# Reading a nanobody interface on ribonuclease P protein

The surface this nanobody covers, on the ribonuclease P protein component of Buchnera aphidicola, is made of strand edges, neighbouring loops and the end of a helix near the C-terminus. It mixes aromatic side chains with charged groups and exposed backbone.

Target sequence: MNFIIMYNKFFFKKKHRLFEDNQFRFVFKKSYKVFNKQFLILSRENNVTYPRLGIRISSKFIKLSYKRNVIKRLIRESFRINIKKFFCMDFIVIVKNNISEFKNVFLLESLKSLWIRYFSN

Starting nanobody: QVQLVESGGGLVRTGGSLRLSCAASGSEPRILRVKWYRQAPGLQREWIATIMGKRNTNYASSVEGRFTGSRENEETVYLYLNNLEPEDTAVYYCEVFILVTGKDYWGQGTQVTVSS

Backbone model:
């Protein structure tokens, strides 16, 4: 694996994440909303040339941190595999209930049913 | 409950311009995303544009630079067709995703005819 490929993966991952409170507030203040039983996706047009992802999982729905981290990883993967298909928007994925008992394949299909609304083609 | 109306088609000379309209009506007809397609006789339906908001647009290479989508409001989207050529002759369709229903809807199409 050459340095350029590893370097691009590093910056690609960081720049595609929402970290700062003001980035989350930006989306919360004004957004489109799509949802199903498991997930709510908030979206807002951004001022950069790539999509970004933030995640919110309340401990009231999923108490154990390792279970929340498993779900976060699943959400990030669903975003990453479709990243070239998205419009340049900031997304926040919110978990709506205790989904930790569902199989990964079900949760991925649940996310896909919402993500397809945001594909540019 | 939700109705889509495409309009703005017609007959125009080569080099001319038209403005197509895709309008949703009914109970809470808020549009998230509009896709425009066209279909010439005997050909497969061709995707030509996707409009989501003010700055999130994408165009097929066959129309990029000549066609421009814009969002009037949550119920209406326009597609401006400029520098039209006879090869642009087709029925133009919009497909919209409506937030309140969570469903995609199609219009019945509007004819664009470009004469030499």
């Amino acid at each position: 694996m050459n340095f350029i490929i590893m370097y691009n993966k590093f910056f690609f991952k960081k720049k595609h994440r929402l970290f700062e409170d003001n980035q989350f507030r930006f989306v919360f203040k004004k957004s489109y909303k799509v949802f199903n039983k498991q997930f709510l996706i908030l979206s807002r047009e951004n001022n950069v040339t790539y999509p970004r992802l933030g995640i919110r999982i309340s401990s009231k729905f999923i108490k154990l941190s390792y279970k929340r981290n498993v779900i976060k990883r699943l959400i990030r993967e669903s975003f990453r595999i479709n990243i070239k298909k998205f419009f340049c928007m900031d997304f926040i994925v919110i978990v709506k209930n205790n989904i930790s008992e569902f199989k990964n394949v079900f949760l991925l299909e649940s996310l896909k049913s919402l993500w397809i609304r945001y594909f540019s083609n | 409950q939700v109705q889509l109306v495409e309009s703005g088609g017609g007959l125009v000379r080569t080099g001319g311009s038209l403005r197509l309209s895709c309008a949703a009506s009914g109970s809470e007809p808020r549009i998230l995303r509009v896709k425009w397609y066209r279909q010439a006789p005997g050909l497969q339906r061709e995707w030509i544009a996707t409009i989501m908001g003010k700055r999130n647009t994408n165009y097929a290479s066959s129309v990029e630079g000549r066609f421009t989508g814009s969002r009037e409001n949550e119920e209406t989207v326009y597609l401006y067709l400029n520098n039209l050529e006879p090869e642009d002759t087709a029925v133009y369709y919009c497909e919209v995703f409506i937030l309140v229903t969570g469903k995609d809807y199609w219009g019945q199409g509007t004819q664009v005819t470009v004469s030499s």

Every structure and every change in binding described here comes from computation, not experiment. Residues are numbered sequentially along each chain, without an antibody numbering scheme.

At the start, the binder's CDR1 meets target Tyr32, Arg117 and Tyr118. CDR2 lies along target Glu45, Phe87 and Ser120, and CDR3 reaches target Arg117. All substitutions are in the binder, and each design is compared with the best so far, called the working design.

## 1. Met52Lys/Asn58Lys

In CDR2, Met52 packs against target Phe87, Met89 and Tyr118, while Asn58 only grazes target Phe87, Ser120 and Asn121. What happens when both become lysine?

Result: Predicted affinity is essentially unchanged, and the starting design stays. The binder adopts a different pose, with Lys52 against target Ser120 and hydrogen-bonded to target Asn121, and Lys58 making no lasting contact. The new arrangement may compensate for the lost hydrophobic packing.

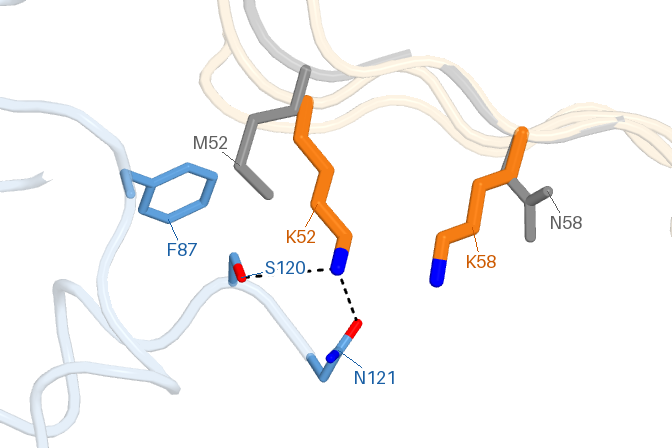
Met52Lys/Asn58Lys near target Phe87, Ser120 and Asn121, with the old binder laid onto the new pose; old side chains are gray, new ones orange and target residues blue. Dashes in these pictures mark polar contacts in a single prediction; some don't hold up in repeat predictions, and the text doesn't count them.

## 2. Leu32His/Gly102Asn

Leu32 in CDR1 rests on target Tyr32, Arg117 and Tyr118, and the backbone of Gly102 in CDR3 hydrogen-bonds to target Arg117. How do histidine and asparagine compare?

Result: The predicted effect is neutral, so neither is kept. His32 preserves the packing and adds hydrogen bonds to target Tyr118 and the backbone of target Arg117. Asn102 loses the glycine's bond and just brushes target Phe35. A gain and a loss may be cancelling.

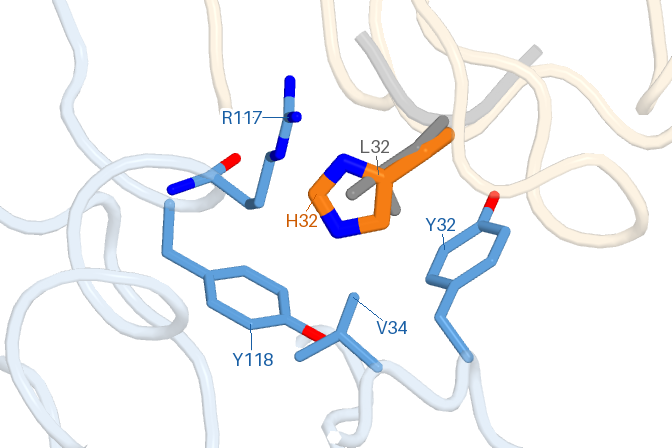
Leu32His beside target Tyr32, Val34, Arg117 and Tyr118.

## 3. Leu99Phe

Leu99 in CDR3 lies at the fringe of target Tyr32, Lys33 and Val34. How does an aromatic ring fare there?

Result: The design underperforms in silico and is dropped. It cannot be placed reliably on the target, so there are no new contacts to read. A larger, stiffer side chain may be hard to fit beside this strand.

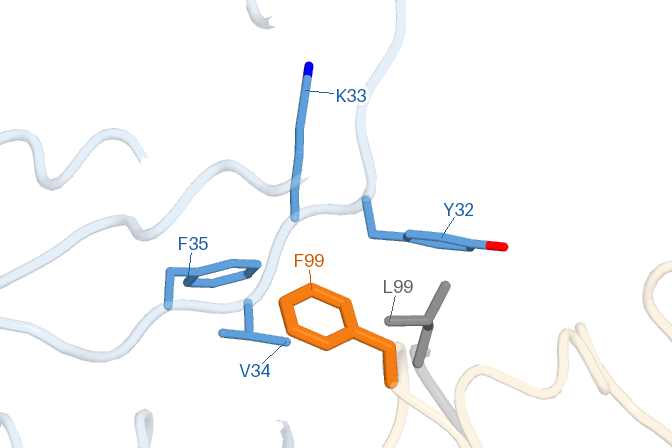
Leu99Phe laid onto the earlier design's pose, near target Tyr32, Lys33, Val34 and Phe35.

## 4. Thr57Lys

Thr57 in CDR2 makes only glancing contact with target Phe87. What does a long, positive side chain do here?

Result: This design is expected to be a much stronger binder and becomes the working design. Lys57 is just as peripheral as the threonine, although binder Phe97 now packs against target Val34. The contacts at position 57 do not explain the gain, which may arise indirectly from how the loop sits.

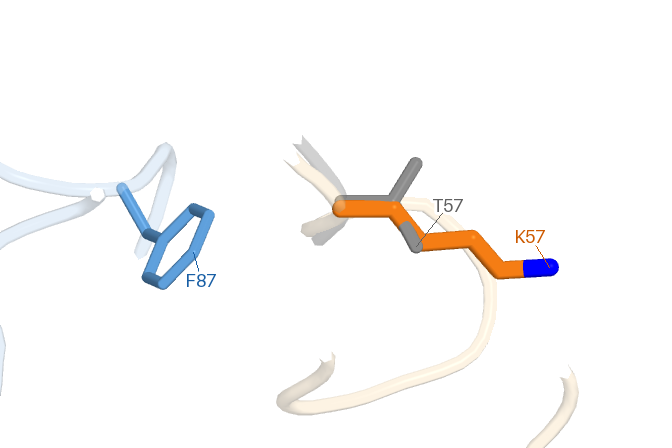
Thr57Lys next to target Phe87.

## 5. Ile31Glu

Ile31 in CDR1 is in faint contact with target Tyr32. What follows from making it acidic?

Result: Predicted affinity decreases, and Ile31 stays. Glu31 packs on target Tyr32, binder Arg33 reaches target Phe87, and binder Leu99 gains packing and a backbone hydrogen bond with target Arg117. However, binder Leu32 leaves target Tyr32, Arg117 and Tyr118. That lost packing probably outweighs the additions.

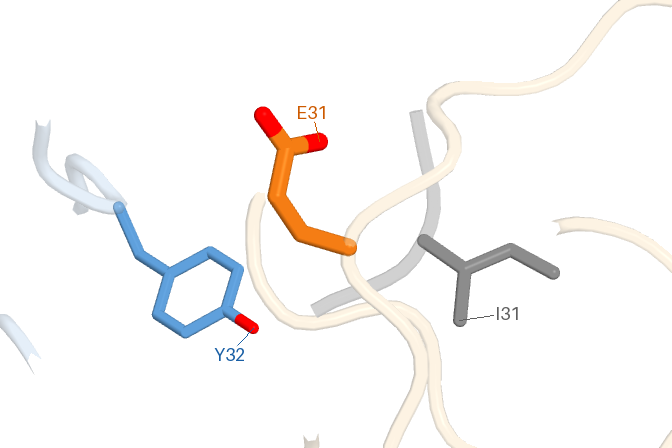
Ile31Glu next to target Tyr32.

## 6. Arg30His

Arg30, also in CDR1, skims target Tyr32. Does exchanging it for histidine matter?

Result: The design performs about equally in silico, and the working design is unchanged. His30 has no persistent contact with the target, which suggests that this position contributes little directly.

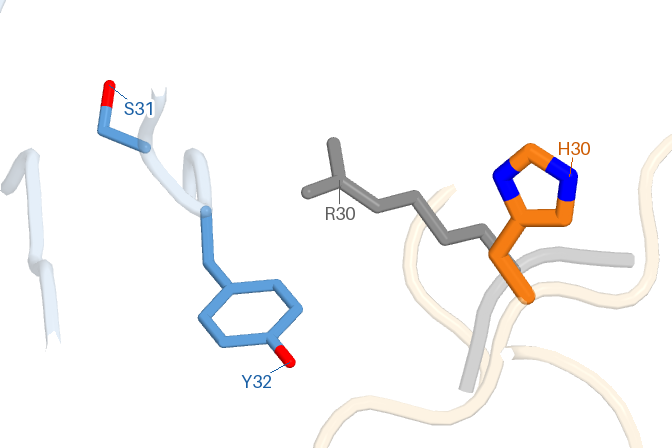
Arg30His near target Ser31 and Tyr32.

## 7. Leu32Ile

Leu32 sits against target Tyr32, Arg117 and Tyr118. How does its isomer, isoleucine, behave in the same place?

Result: The predicted effect is strongly negative, so leucine remains. Ile32 keeps only a slight touch on target Tyr118, and binder Asn58 loses a hydrogen bond that it makes to the backbone of target Ser120 in the working design. New contacts appear, binder Arg55 with target Glu45 and binder Arg71 with target Tyr32, but evidently do not compensate. Isoleucine branches at the beta carbon, next to the backbone, whereas leucine and histidine spread out farther along. Shape therefore seems to matter more here than hydrophobicity alone.

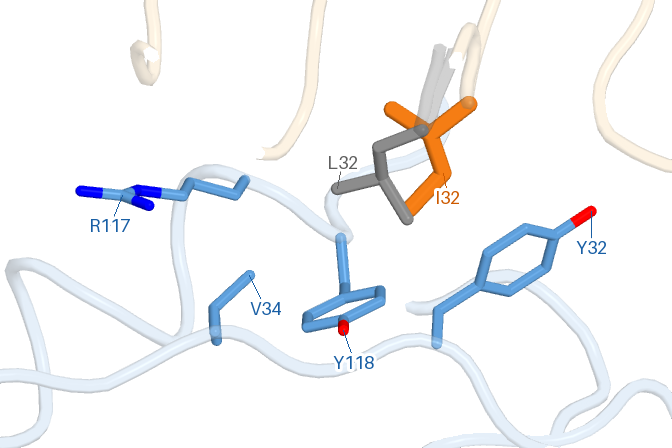
Leu32Ile among target Tyr32, Val34, Arg117 and Tyr118.

## 8. Asn56Trp

Asn56 in CDR2 hydrogen-bonds to target Glu45 through both backbone and side chain, bonds to the backbone of target Cys88, and packs against target Glu45 and Phe87. What does tryptophan make of this site?

Result: The substitution is expected to hurt greatly and is discarded. No dependable model of the complex emerges. The bulky ring probably cannot fit where the small amide lay, nor reproduce its hydrogen bonds.

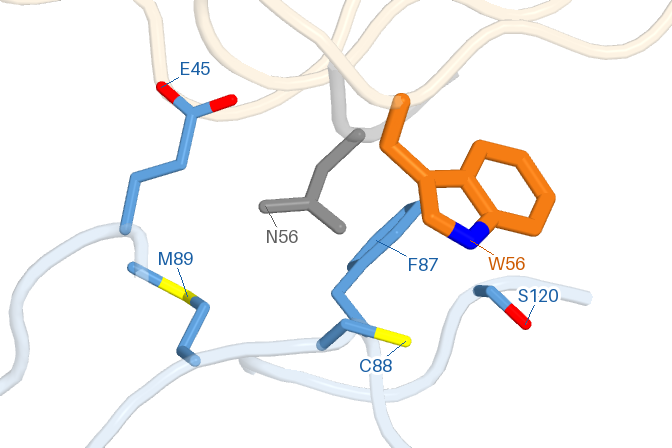
Asn56Trp with target Glu45, Phe87, Cys88, Met89 and Ser120.

## 9. Leu32Val/Gly53Leu

Leu32 packs on target Tyr32, Arg117 and Tyr118, while Gly53 in CDR2 barely reaches target Glu45. What if the first shrinks to valine and the second grows to leucine?

Result: The pair is expected to give a far weaker binder, and neither is kept. The binder's placement becomes uncertain. Valine is beta-branched like isoleucine and could have the same difficulty, but its effect cannot be separated from that of Leu53.

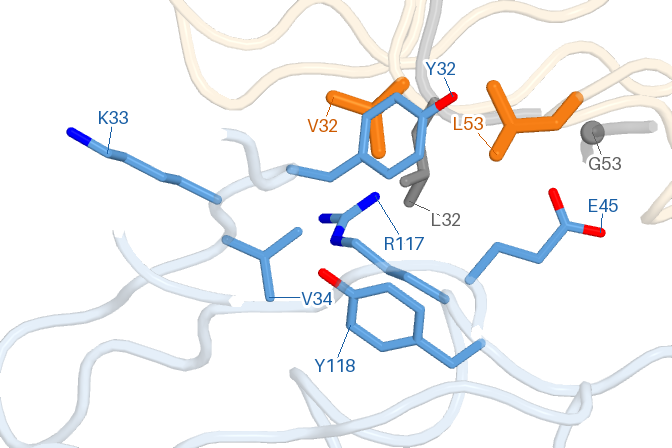
Leu32Val/Gly53Leu near target Tyr32, Val34, Glu45, Arg117 and Tyr118.

## 10. Asn56Ser

Asn56 lies against target Glu45 and Phe87, hydrogen-bonding to Glu45 and to the backbone of target Cys88. How does a shorter polar side chain do?

Result: Predicted affinity increases, and Ser56 joins Lys57 in the working design. Serine gives up the bond to target Cys88 but retains the packing and the hydrogen bonds to target Glu45. A compact hydroxyl may satisfy that carboxylate with less crowding.

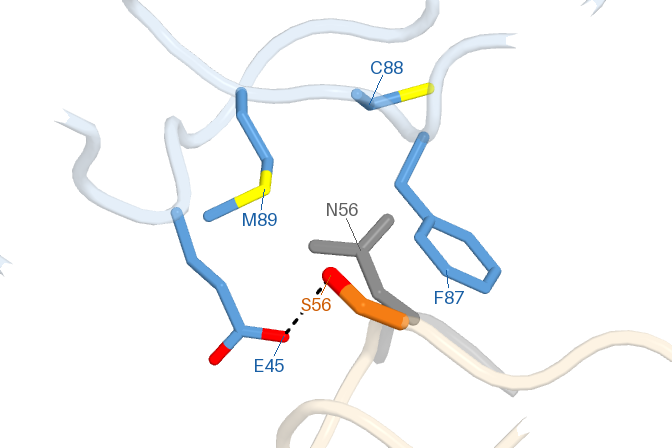
Asn56Ser with target Glu45, Phe87, Cys88 and Met89.

## 11. Lys35Asn

Lys35, at the end of CDR1, hydrogen-bonds to the backbone of Asn121, the target's last residue. What changes with asparagine in its place?

Result: The design underperforms badly in silico, so Lys35 stays. No trustworthy pose is found. Asparagine is shorter and uncharged, so it may fail to reach the target's chain end, where a terminal carboxylate would suit lysine.

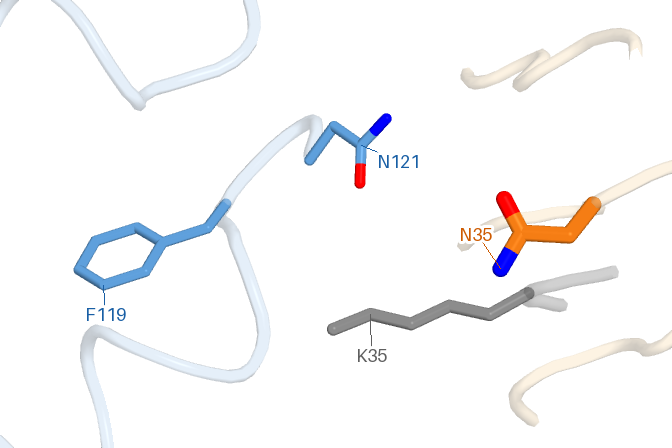
Lys35Asn near target Phe119 and Asn121.

## 12. Phe97Leu

Phe97 in CDR3 packs against both target Val34 and Arg117. How does a smaller hydrophobic residue compare?

Result: The predicted effect is negative, and Phe97 is retained. Leu97 still meets target Arg117 but no longer target Val34. The salt bridge from binder Asp104 to target Arg117 disappears, as does the close approach of binder Arg33 to that like charge. The ring probably spans the site and helps hold the target's arginine in position.

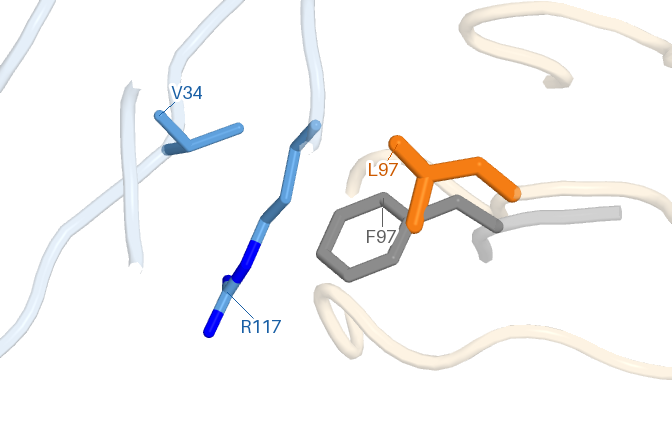
Phe97Leu beside target Val34 and Arg117.

## 13. Ser56Ile

Ser56 hydrogen-bonds to target Glu45 and packs against it and target Phe87. What happens with a branched hydrocarbon here?

Result: Predicted affinity decreases sharply, and serine stays. The complex has no reliable pose. Isoleucine adds bulk and offers the carboxylate no side-chain donor. Together with tryptophan, asparagine and serine, it suggests that this site prefers a small polar residue.

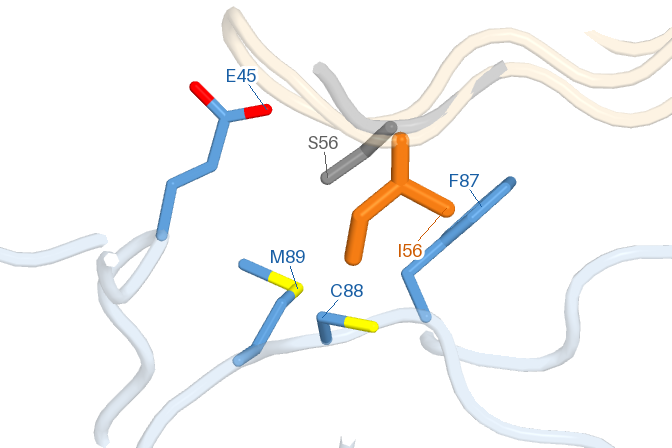
Ser56Ile laid onto the earlier design's pose, near target Glu45, Phe87, Cys88 and Met89.

## 14. Lys54Glu/Asn58Asp

The backbone of Lys54 in CDR2 hydrogen-bonds to target Glu45. Asn58 packs on target Phe87 and Ser120 and bonds to the backbone of the latter. What is the effect of making both acidic?

Result: This is expected to be a much weaker binder and is set aside. Glu54 keeps the backbone bond, while Asp58 keeps the packing but loses its hydrogen bond, as might be expected when an amide donor is removed. Binder Lys35 also lets go of target Asn121, and binder Phe97 of target Val34. Repulsion from target Glu45 may contribute, but neither substitution can be singled out.

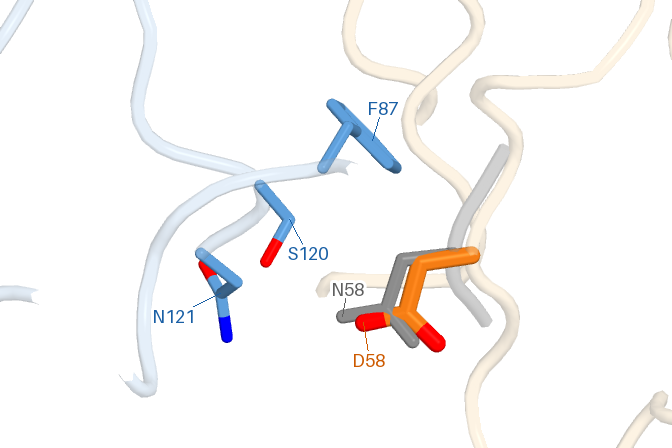
Asn58Asp near target Phe87, Ser120 and Asn121.

## 15. Ile31Met/Gly53Glu

Ile31 only brushes target Tyr32, and Gly53 does the same with target Glu45. How do methionine and glutamate fare together?

Result: The design outperforms the working design in silico and replaces it. Met31 remains peripheral. Glu53 hydrogen-bonds to target Tyr32 and packs against it and target Glu45, despite sharing the latter's charge. Binder Met52 gains packing on target Tyr32 and binder Arg55 on target Glu45, while binder Lys54 loses its backbone bond. Fuller coverage of the tyrosine is a plausible reason, though the credit belongs to the pair.

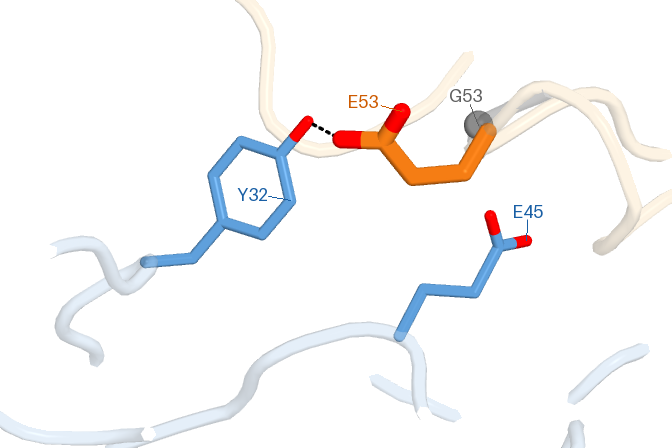
Gly53Glu beside target Tyr32 and Glu45.

## 16. Lys57Arg

Lys57 has only marginal contact with target Phe87. What does arginine, with the same charge, do here?

Result: The substitution is expected to hurt severely, so lysine remains. The binder can no longer be positioned with confidence. The contacts offer no explanation, but positive charge alone evidently does not account for lysine's predicted advantage.

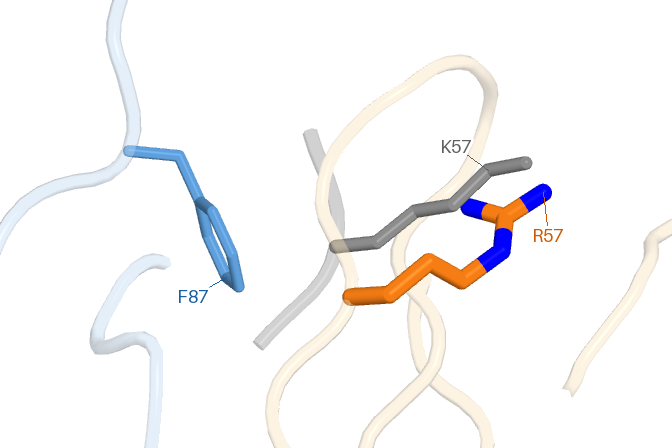
Lys57Arg next to target Phe87.

## 17. Asn58Ser

Asn58 packs on target Phe87 and Ser120 and hydrogen-bonds to the backbone of Ser120. How does serine compare?

Result: Predicted affinity holds about level, and Asn58 stays. Ser58 loses the packing on target Ser120 but keeps the hydrogen bond and the contact with target Phe87. Either small, neutral donor seems adequate in this pose.

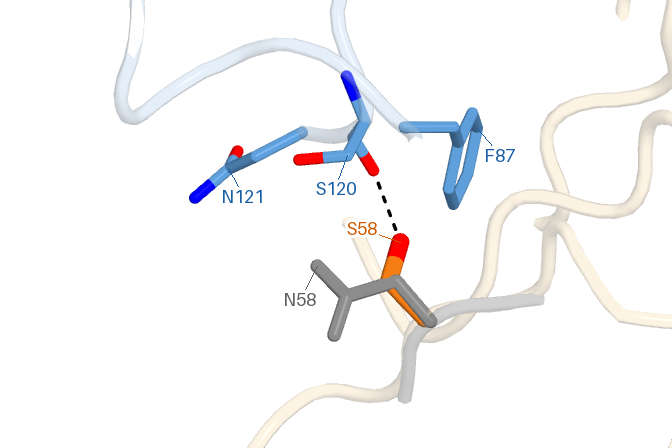
Asn58Ser near target Phe87, Ser120 and Asn121.

## The best design

Design 15 is the best overall, carrying Ile31Met/Gly53Glu/Asn56Ser/Thr57Lys. It is expected to be a much stronger binder than the starting nanobody, and its interface is modelled with confidence.

Final sequence: QVQLVESGGGLVRTGGSLRLSCAASGSEPRMLRVKWYRQAPGLQREWIATIMEKRSKNYASSVEGRFTGSRENEETVYLYLNNLEPEDTAVYYCEVFILVTGKDYWGQGTQVTVSS

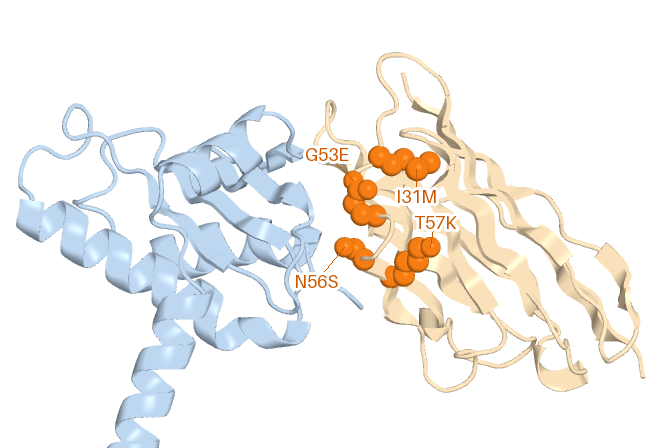
The whole final complex, with the target in pale blue, the binder in pale orange and the side chains that differ from the start as orange spheres.

## What this target wants

The predictions favor well-shaped packing on the target's aromatic patch. Binder Leu32 covers target Tyr32, Arg117 and Tyr118, and binder Met52 covers target Tyr32, Phe87, Met89 and Tyr118. Beside them, the ring of binder Phe97 spans target Val34 and Arg117, with binder Asp104 forming a salt bridge to that arginine.

Around this patch they favor polar groups of the right length. That means a small donor at binder position 56 for target Glu45, a neutral donor at 58 for the backbone of target Ser120, and lysine at 35 for the target's chain end. Binder Glu53, which bonds to target Tyr32, is favored in combination with Met31. Lysine at 57 brings the largest predicted gain, for reasons its contacts do not reveal.

The predictions disfavor beta-branching at binder position 32, bulky hydrophobic residues at 56, glutamate at 31, asparagine at 35, leucine at 97, phenylalanine at 99, and acids at 54 and 58 together. Even swaps that look conservative, such as Leu32Ile and Lys57Arg, carry a large predicted cost on this surface.